Student: The target is a STAS domain-containing protein from Actinoplanes, possibly just one domain of it: MVVERTPESCLRVQVTRTGPALVCIAVAGELDLDTAGVLAGRVRDALGLIQPDTMLLDLEKLEFIDVAGVRTLYELHAAAAAVDCTLVIRHAPRTTRWILSVLGLDELFALADRRQRHPEPGS

The starting nanobody, numbered sequentially along its chain, is: QVQLQESGGGLVQPGGSLRLSCAASGSIFSNNNMGWYRQVPGKERELVATIFRNGGTYFADSARGRFTISRGNAKNTVYLQMNNLKPEDTAVYYCWSRKKGRSDESTWGQGTQVTVSS

Tutor: Every structure and change in binding here is computed by a model, and none is measured.

Student: What does N54Q/G56V do in the first round?

Tutor: It is predicted to strengthen binding greatly. In the binder's CDR2, N54 only grazes target A82, V83 and D84, and G56 hardly reaches A82 and V83. The longer Q54 hydrogen-bonds to D84, and both it and V56 pack against V83, probably giving that greasy side chain better cover. Elsewhere, binder Y58 gains contact with target D45, while binder K100 trades its salt bridge to D84 for packing. Neither mutation can take the credit alone, and both enter the parent sequence.

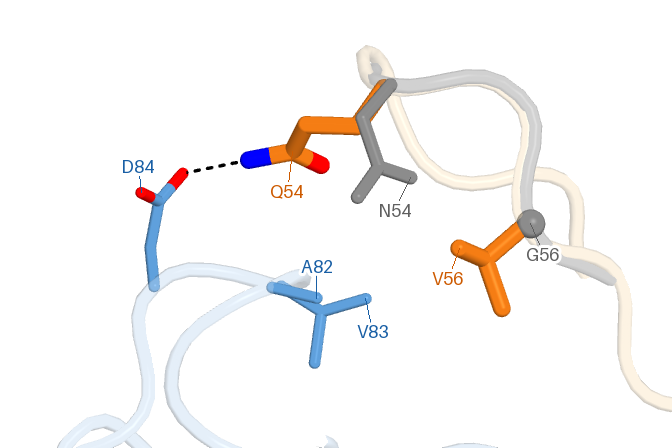
N54Q/G56V beside target A82, V83 and D84, with the old binder laid onto the new pose, old side chains in gray, new ones in orange and target residues in blue. Each close-up shows one of several predicted models, with close polar atoms joined by dashes; the text follows the consensus of the predictions, so the two can differ.

Student: What about R53G/Y58S?

Tutor: This variant is expected to be a much weaker binder. In the parent's CDR2, R53 forms a salt bridge with target D84, while Y58 lies against R44, D45 and G48 on a target helix and hydrogen-bonds to D45. Glycine and serine seem too small for those jobs, but the model cannot place the variant reliably, and the two effects cannot be separated.

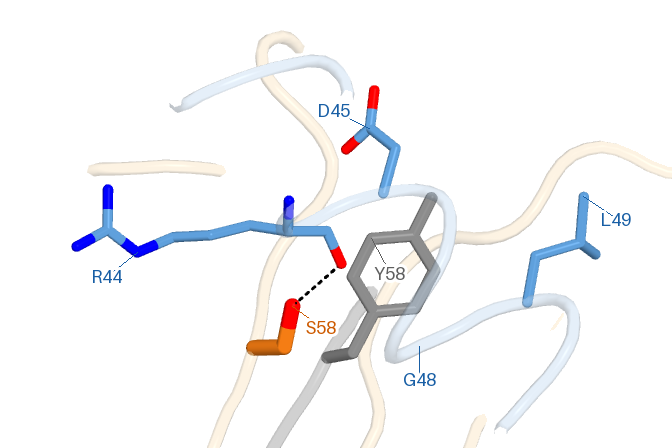
Y58S with target R44, D45, G48 and L49.

Student: And T50L, also in CDR2?

Tutor: Predicted binding stays about the same. Binder T50 hydrogen-bonds to the backbone of target G48, whereas leucine packs against G48 and Q51. The new packing may roughly repay the lost bond. The parent sequence keeps its threonine.

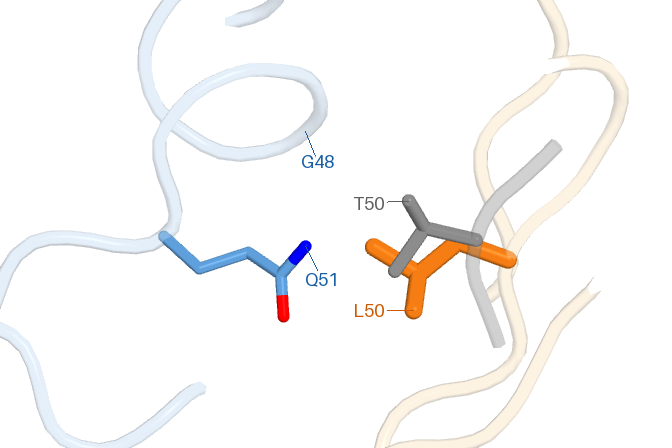
T50L with target G48 and Q51.

Student: How does Y58L fare?

Tutor: It is predicted to impair binding severely. Leucine is hydrophobic, but it has neither the flat ring that tyrosine lays over target R44, D45 and G48 nor the hydroxyl to bond with D45. No dependable pose emerges, so I can only infer that a greasy side chain is not enough here.

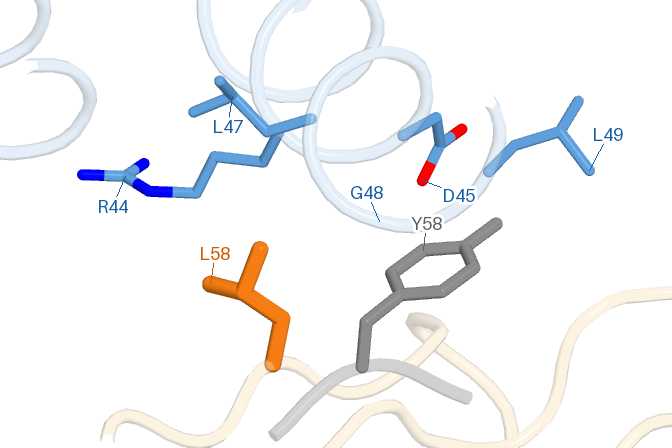
Y58L with target R44, D45, L47, G48 and L49.

Student: What if the mutation is Y58K?

Tutor: A much weaker binder is expected, with no settled pose. Lysine could in principle pair with target D45, but target R44 is close by, and a thin, flexible chain probably covers the helix less well than a ring.

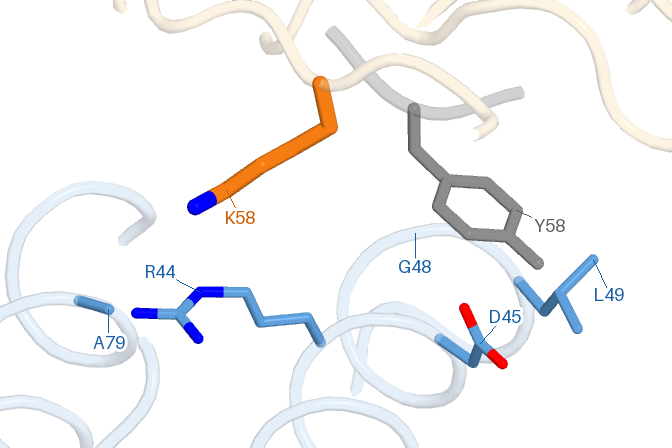
Y58K with target R44, D45, G48, L49 and A79.

Student: What comes of T50I/F52Y?

Tutor: The pair is predicted to weaken binding sharply. Binder I50 swaps threonine's backbone bond for packing on target G48 and Q51. In the parent, CDR2's F52 rests on target G48, Q51 and V83. Tyrosine keeps the latter two and hydrogen-bonds to the backbone of target L47. Target Q51 also switches its hydrogen bond from binder N33 to binder R98. These contacts do not explain so large a drop, and either mutation could be responsible.

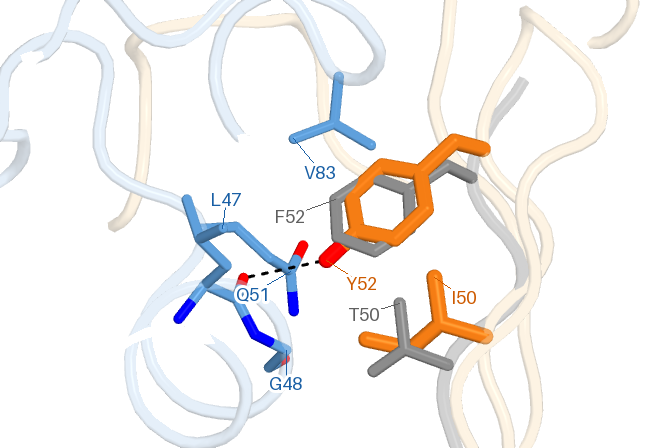
T50I/F52Y with target L47, G48, Q51 and V83.

Student: And F52A by itself?

Tutor: That is predicted to impair binding heavily, and the model finds no convincing pose. The phenylalanine ring bridges target G48 and Q51 on one side and V83 on the other. Alanine's methyl group would presumably leave a hole in the middle of the interface.

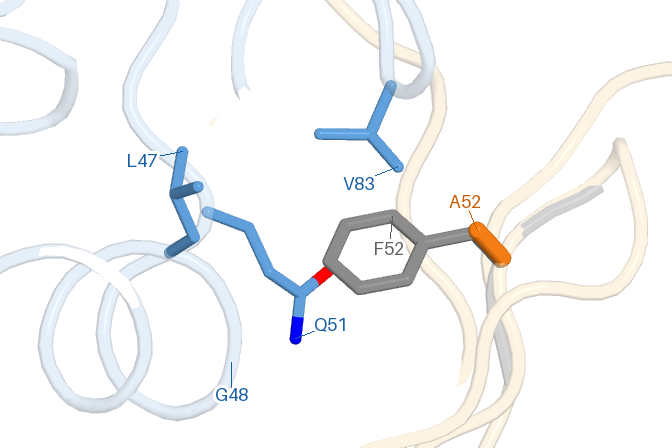
F52A with target L47, G48, Q51 and V83, the variant laid onto the earlier design's pose.

Student: What happens with K100R in CDR3?

Tutor: It leaves predicted binding essentially unchanged. Binder K100 packs on target D84. Arginine does too, adding a hydrogen bond to that residue's backbone and a salt bridge with target D53, while binder G101 forms backbone bonds with target A21 and Q51. The extra contacts bring no evident benefit, so the parent sequence retains lysine.

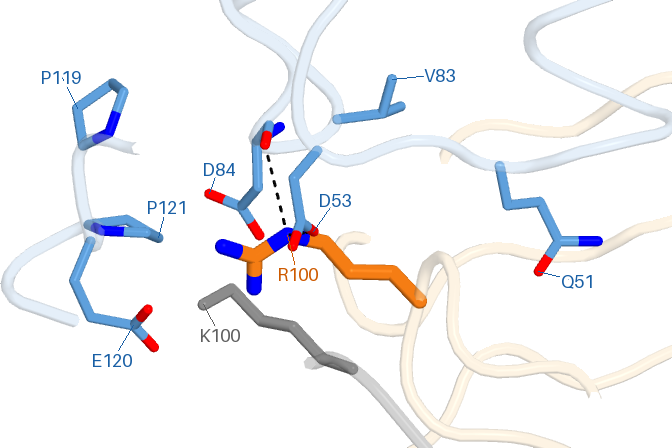
K100R with target Q51, D53, V83, D84, P119, E120 and P121, the old binder laid onto the new pose.

Student: How about T50R/Y58G?

Tutor: The result is expected to be a far weaker binder. The parent's T50 and Y58 both meet the target helix at G48. Glycine removes the ring, and arginine puts a long, charged chain in place of a small one. With no trustworthy pose I cannot divide the blame, though the earlier single mutations suggest that losing Y58 could suffice.

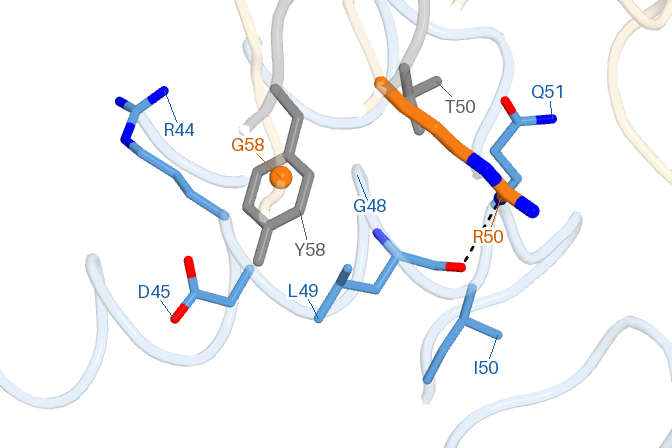
T50R/Y58G with target R44, D45, G48, L49, I50 and Q51.

Student: What does N33V/Y58R give?

Tutor: It is predicted to weaken binding drastically, leaving the pose uncertain. N33, in the binder's CDR1, packs on target Q51 and hydrogen-bonds to it, a bond that valine's side chain cannot make. Arginine at binder position 58 would bring positive charge near target R44. Since Y58 is lost too, this round says little about N33 itself.

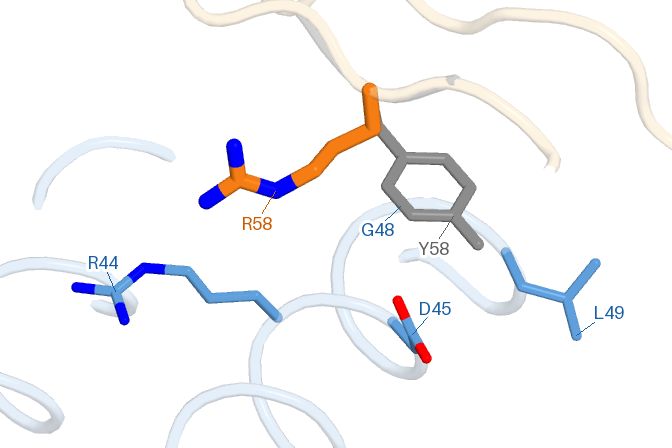
Y58R with target R44, D45, G48 and L49, the variant laid onto the earlier design's pose.

Student: And R53W/S103Y?

Tutor: This pair is predicted to impair binding, though less severely. Binder R53 gives up its salt bridge with target D84, which tryptophan only brushes. In CDR3, S103 has just a glancing contact with target P20, whereas tyrosine packs on target R17. Binder K100 also gains a bond to the backbone of target V83. The lost charge pair may outweigh these additions, but neither mutation is tested alone.

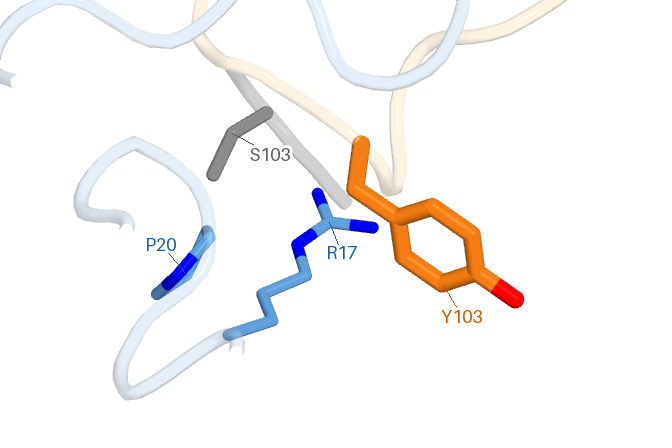
S103Y with target R17 and P20, the old binder laid onto the new pose.

Student: What is the effect of Q54V?

Tutor: The nanobody is expected to be a much weaker binder. Its glutamine packs on target V83 and hydrogen-bonds to D84, while valine scarcely reaches A82 and V83. The original asparagine also falls short, so this position seems to need length along with a polar tip.

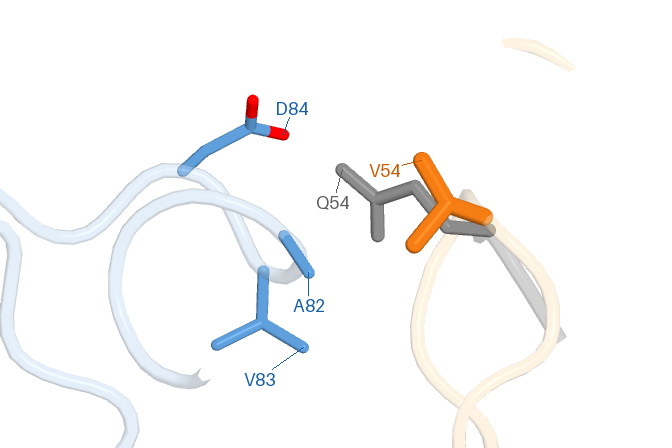
Q54V with target A82, V83 and D84.

Student: What about Y58D?

Tutor: Aspartate is predicted to weaken binding greatly, and no clear pose is found. It removes the ring and would set a negative charge near target D45. Yet leucine and lysine also fare badly at this binder position, so the missing tyrosine is a likelier common cause than any particular charge.

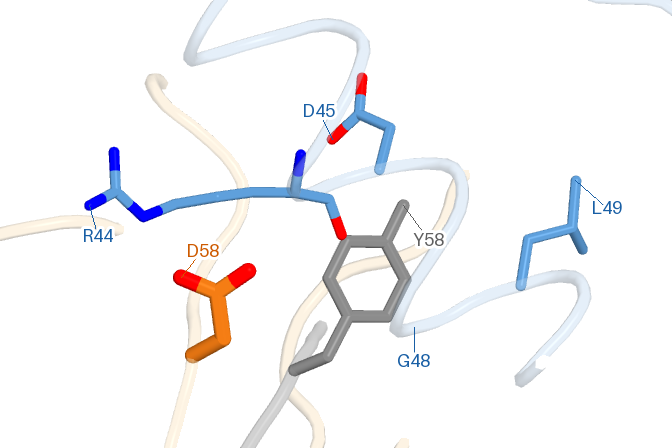
Y58D with target R44, D45, G48 and L49.

Student: How does S106D in CDR3 turn out?

Tutor: It is predicted to improve binding. Neither serine nor aspartate makes lasting contact with the target, although binder K100 shifts from packing on target D84 to bonding with the backbone of target Q51. An indirect effect on the CDR3 loop is possible, but the contacts leave the gain unexplained. S106D joins the parent sequence.

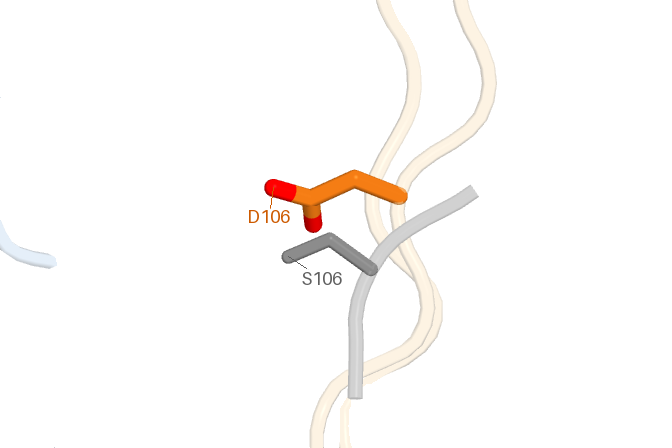
S106D, with no target residue near enough to be drawn.

Student: And T50F/R98S on that parent?

Tutor: Together they are predicted to impair binding badly. In the parent, binder T50 bonds to the backbone of target G48, and R98 in CDR3 bonds to the backbone of target I50. Phenylalanine may crowd the helix, and serine is probably too short to stand in for arginine. The variant has no reliable pose, so both explanations remain guesses.

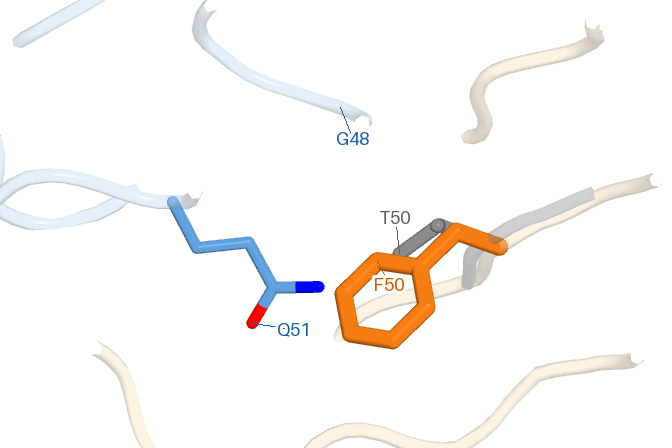
T50F with target G48 and Q51, the variant laid onto the earlier design's pose.

Student: What does T50L do with S106D present?

Tutor: This time it is expected to be a stronger binder. Leucine again exchanges the backbone bond for packing on target G48 and Q51, and binder Y58 gains contact with target L49. Meanwhile, binder N33 stops packing on Q51, F52 leaves G48, and R98 loses its bond to target I50. The same mutation is neutral without S106D, so its value appears to depend on the background, for reasons the contacts do not settle. T50L is kept.

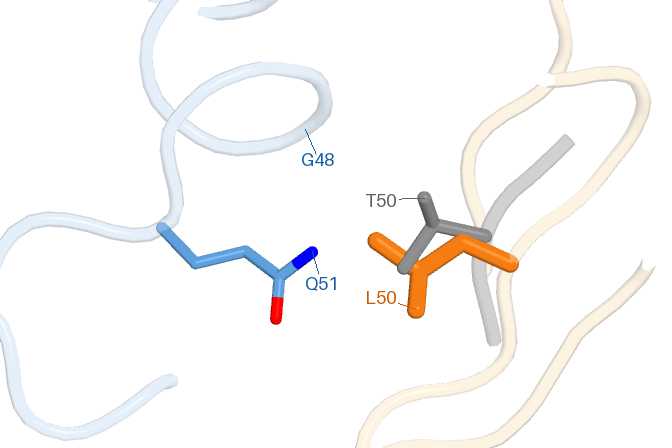
T50L with target G48 and Q51.

Student: Which design comes out best overall?

Tutor: The one carrying T50L/N54Q/G56V/S106D, which has a confidently modelled interface and is expected to be a much stronger binder than the starting nanobody: QVQLQESGGGLVQPGGSLRLSCAASGSIFSNNNMGWYRQVPGKERELVALIFRQGVTYFADSARGRFTISRGNAKNTVYLQMNNLKPEDTAVYYCWSRKKGRSDEDTWGQGTQVTVSS

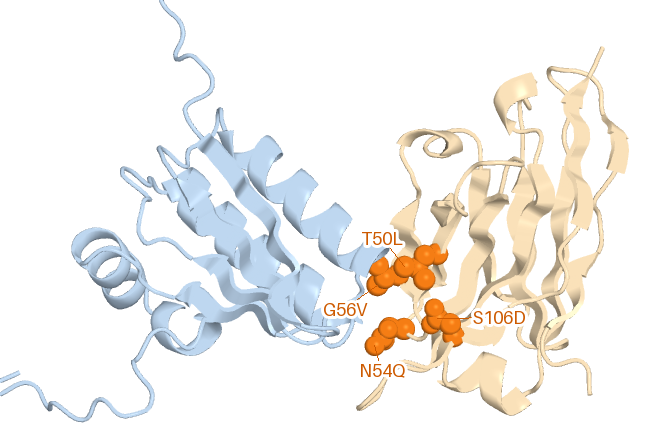
The whole final complex, with the target in pale blue, the binder in pale orange and side chains that differ from the start as orange spheres.

Student: So what does this target want from a binder?

Tutor: The predictions favor a CDR2 that spans the target's helical stretch from R44 to L49, the adjoining Q51, and V83 and D84. They favor tyrosine at binder position 58, lying along the helix and bonding to D45, and phenylalanine at 52, over Q51 and V83. Leucine at 50 covers G48 and Q51, with a benefit seen only alongside D106, which seems to act indirectly.

Around target V83 and D84, they favor a long, polar glutamine at binder position 54, accompanied by valine at 56 for packing and arginine at 53 for the salt bridge. Binder N33 supplies a hydrogen bond to target Q51, and either lysine or arginine at 100 can pair with target D53.

The clearest things to avoid are replacing Y58, although no other aromatic is tested there, shrinking F52, and shortening Q54. Isoleucine, arginine or phenylalanine at binder position 50, tyrosine at 52 and the loss of R53 are also suspect, but each appears only together with another mutation.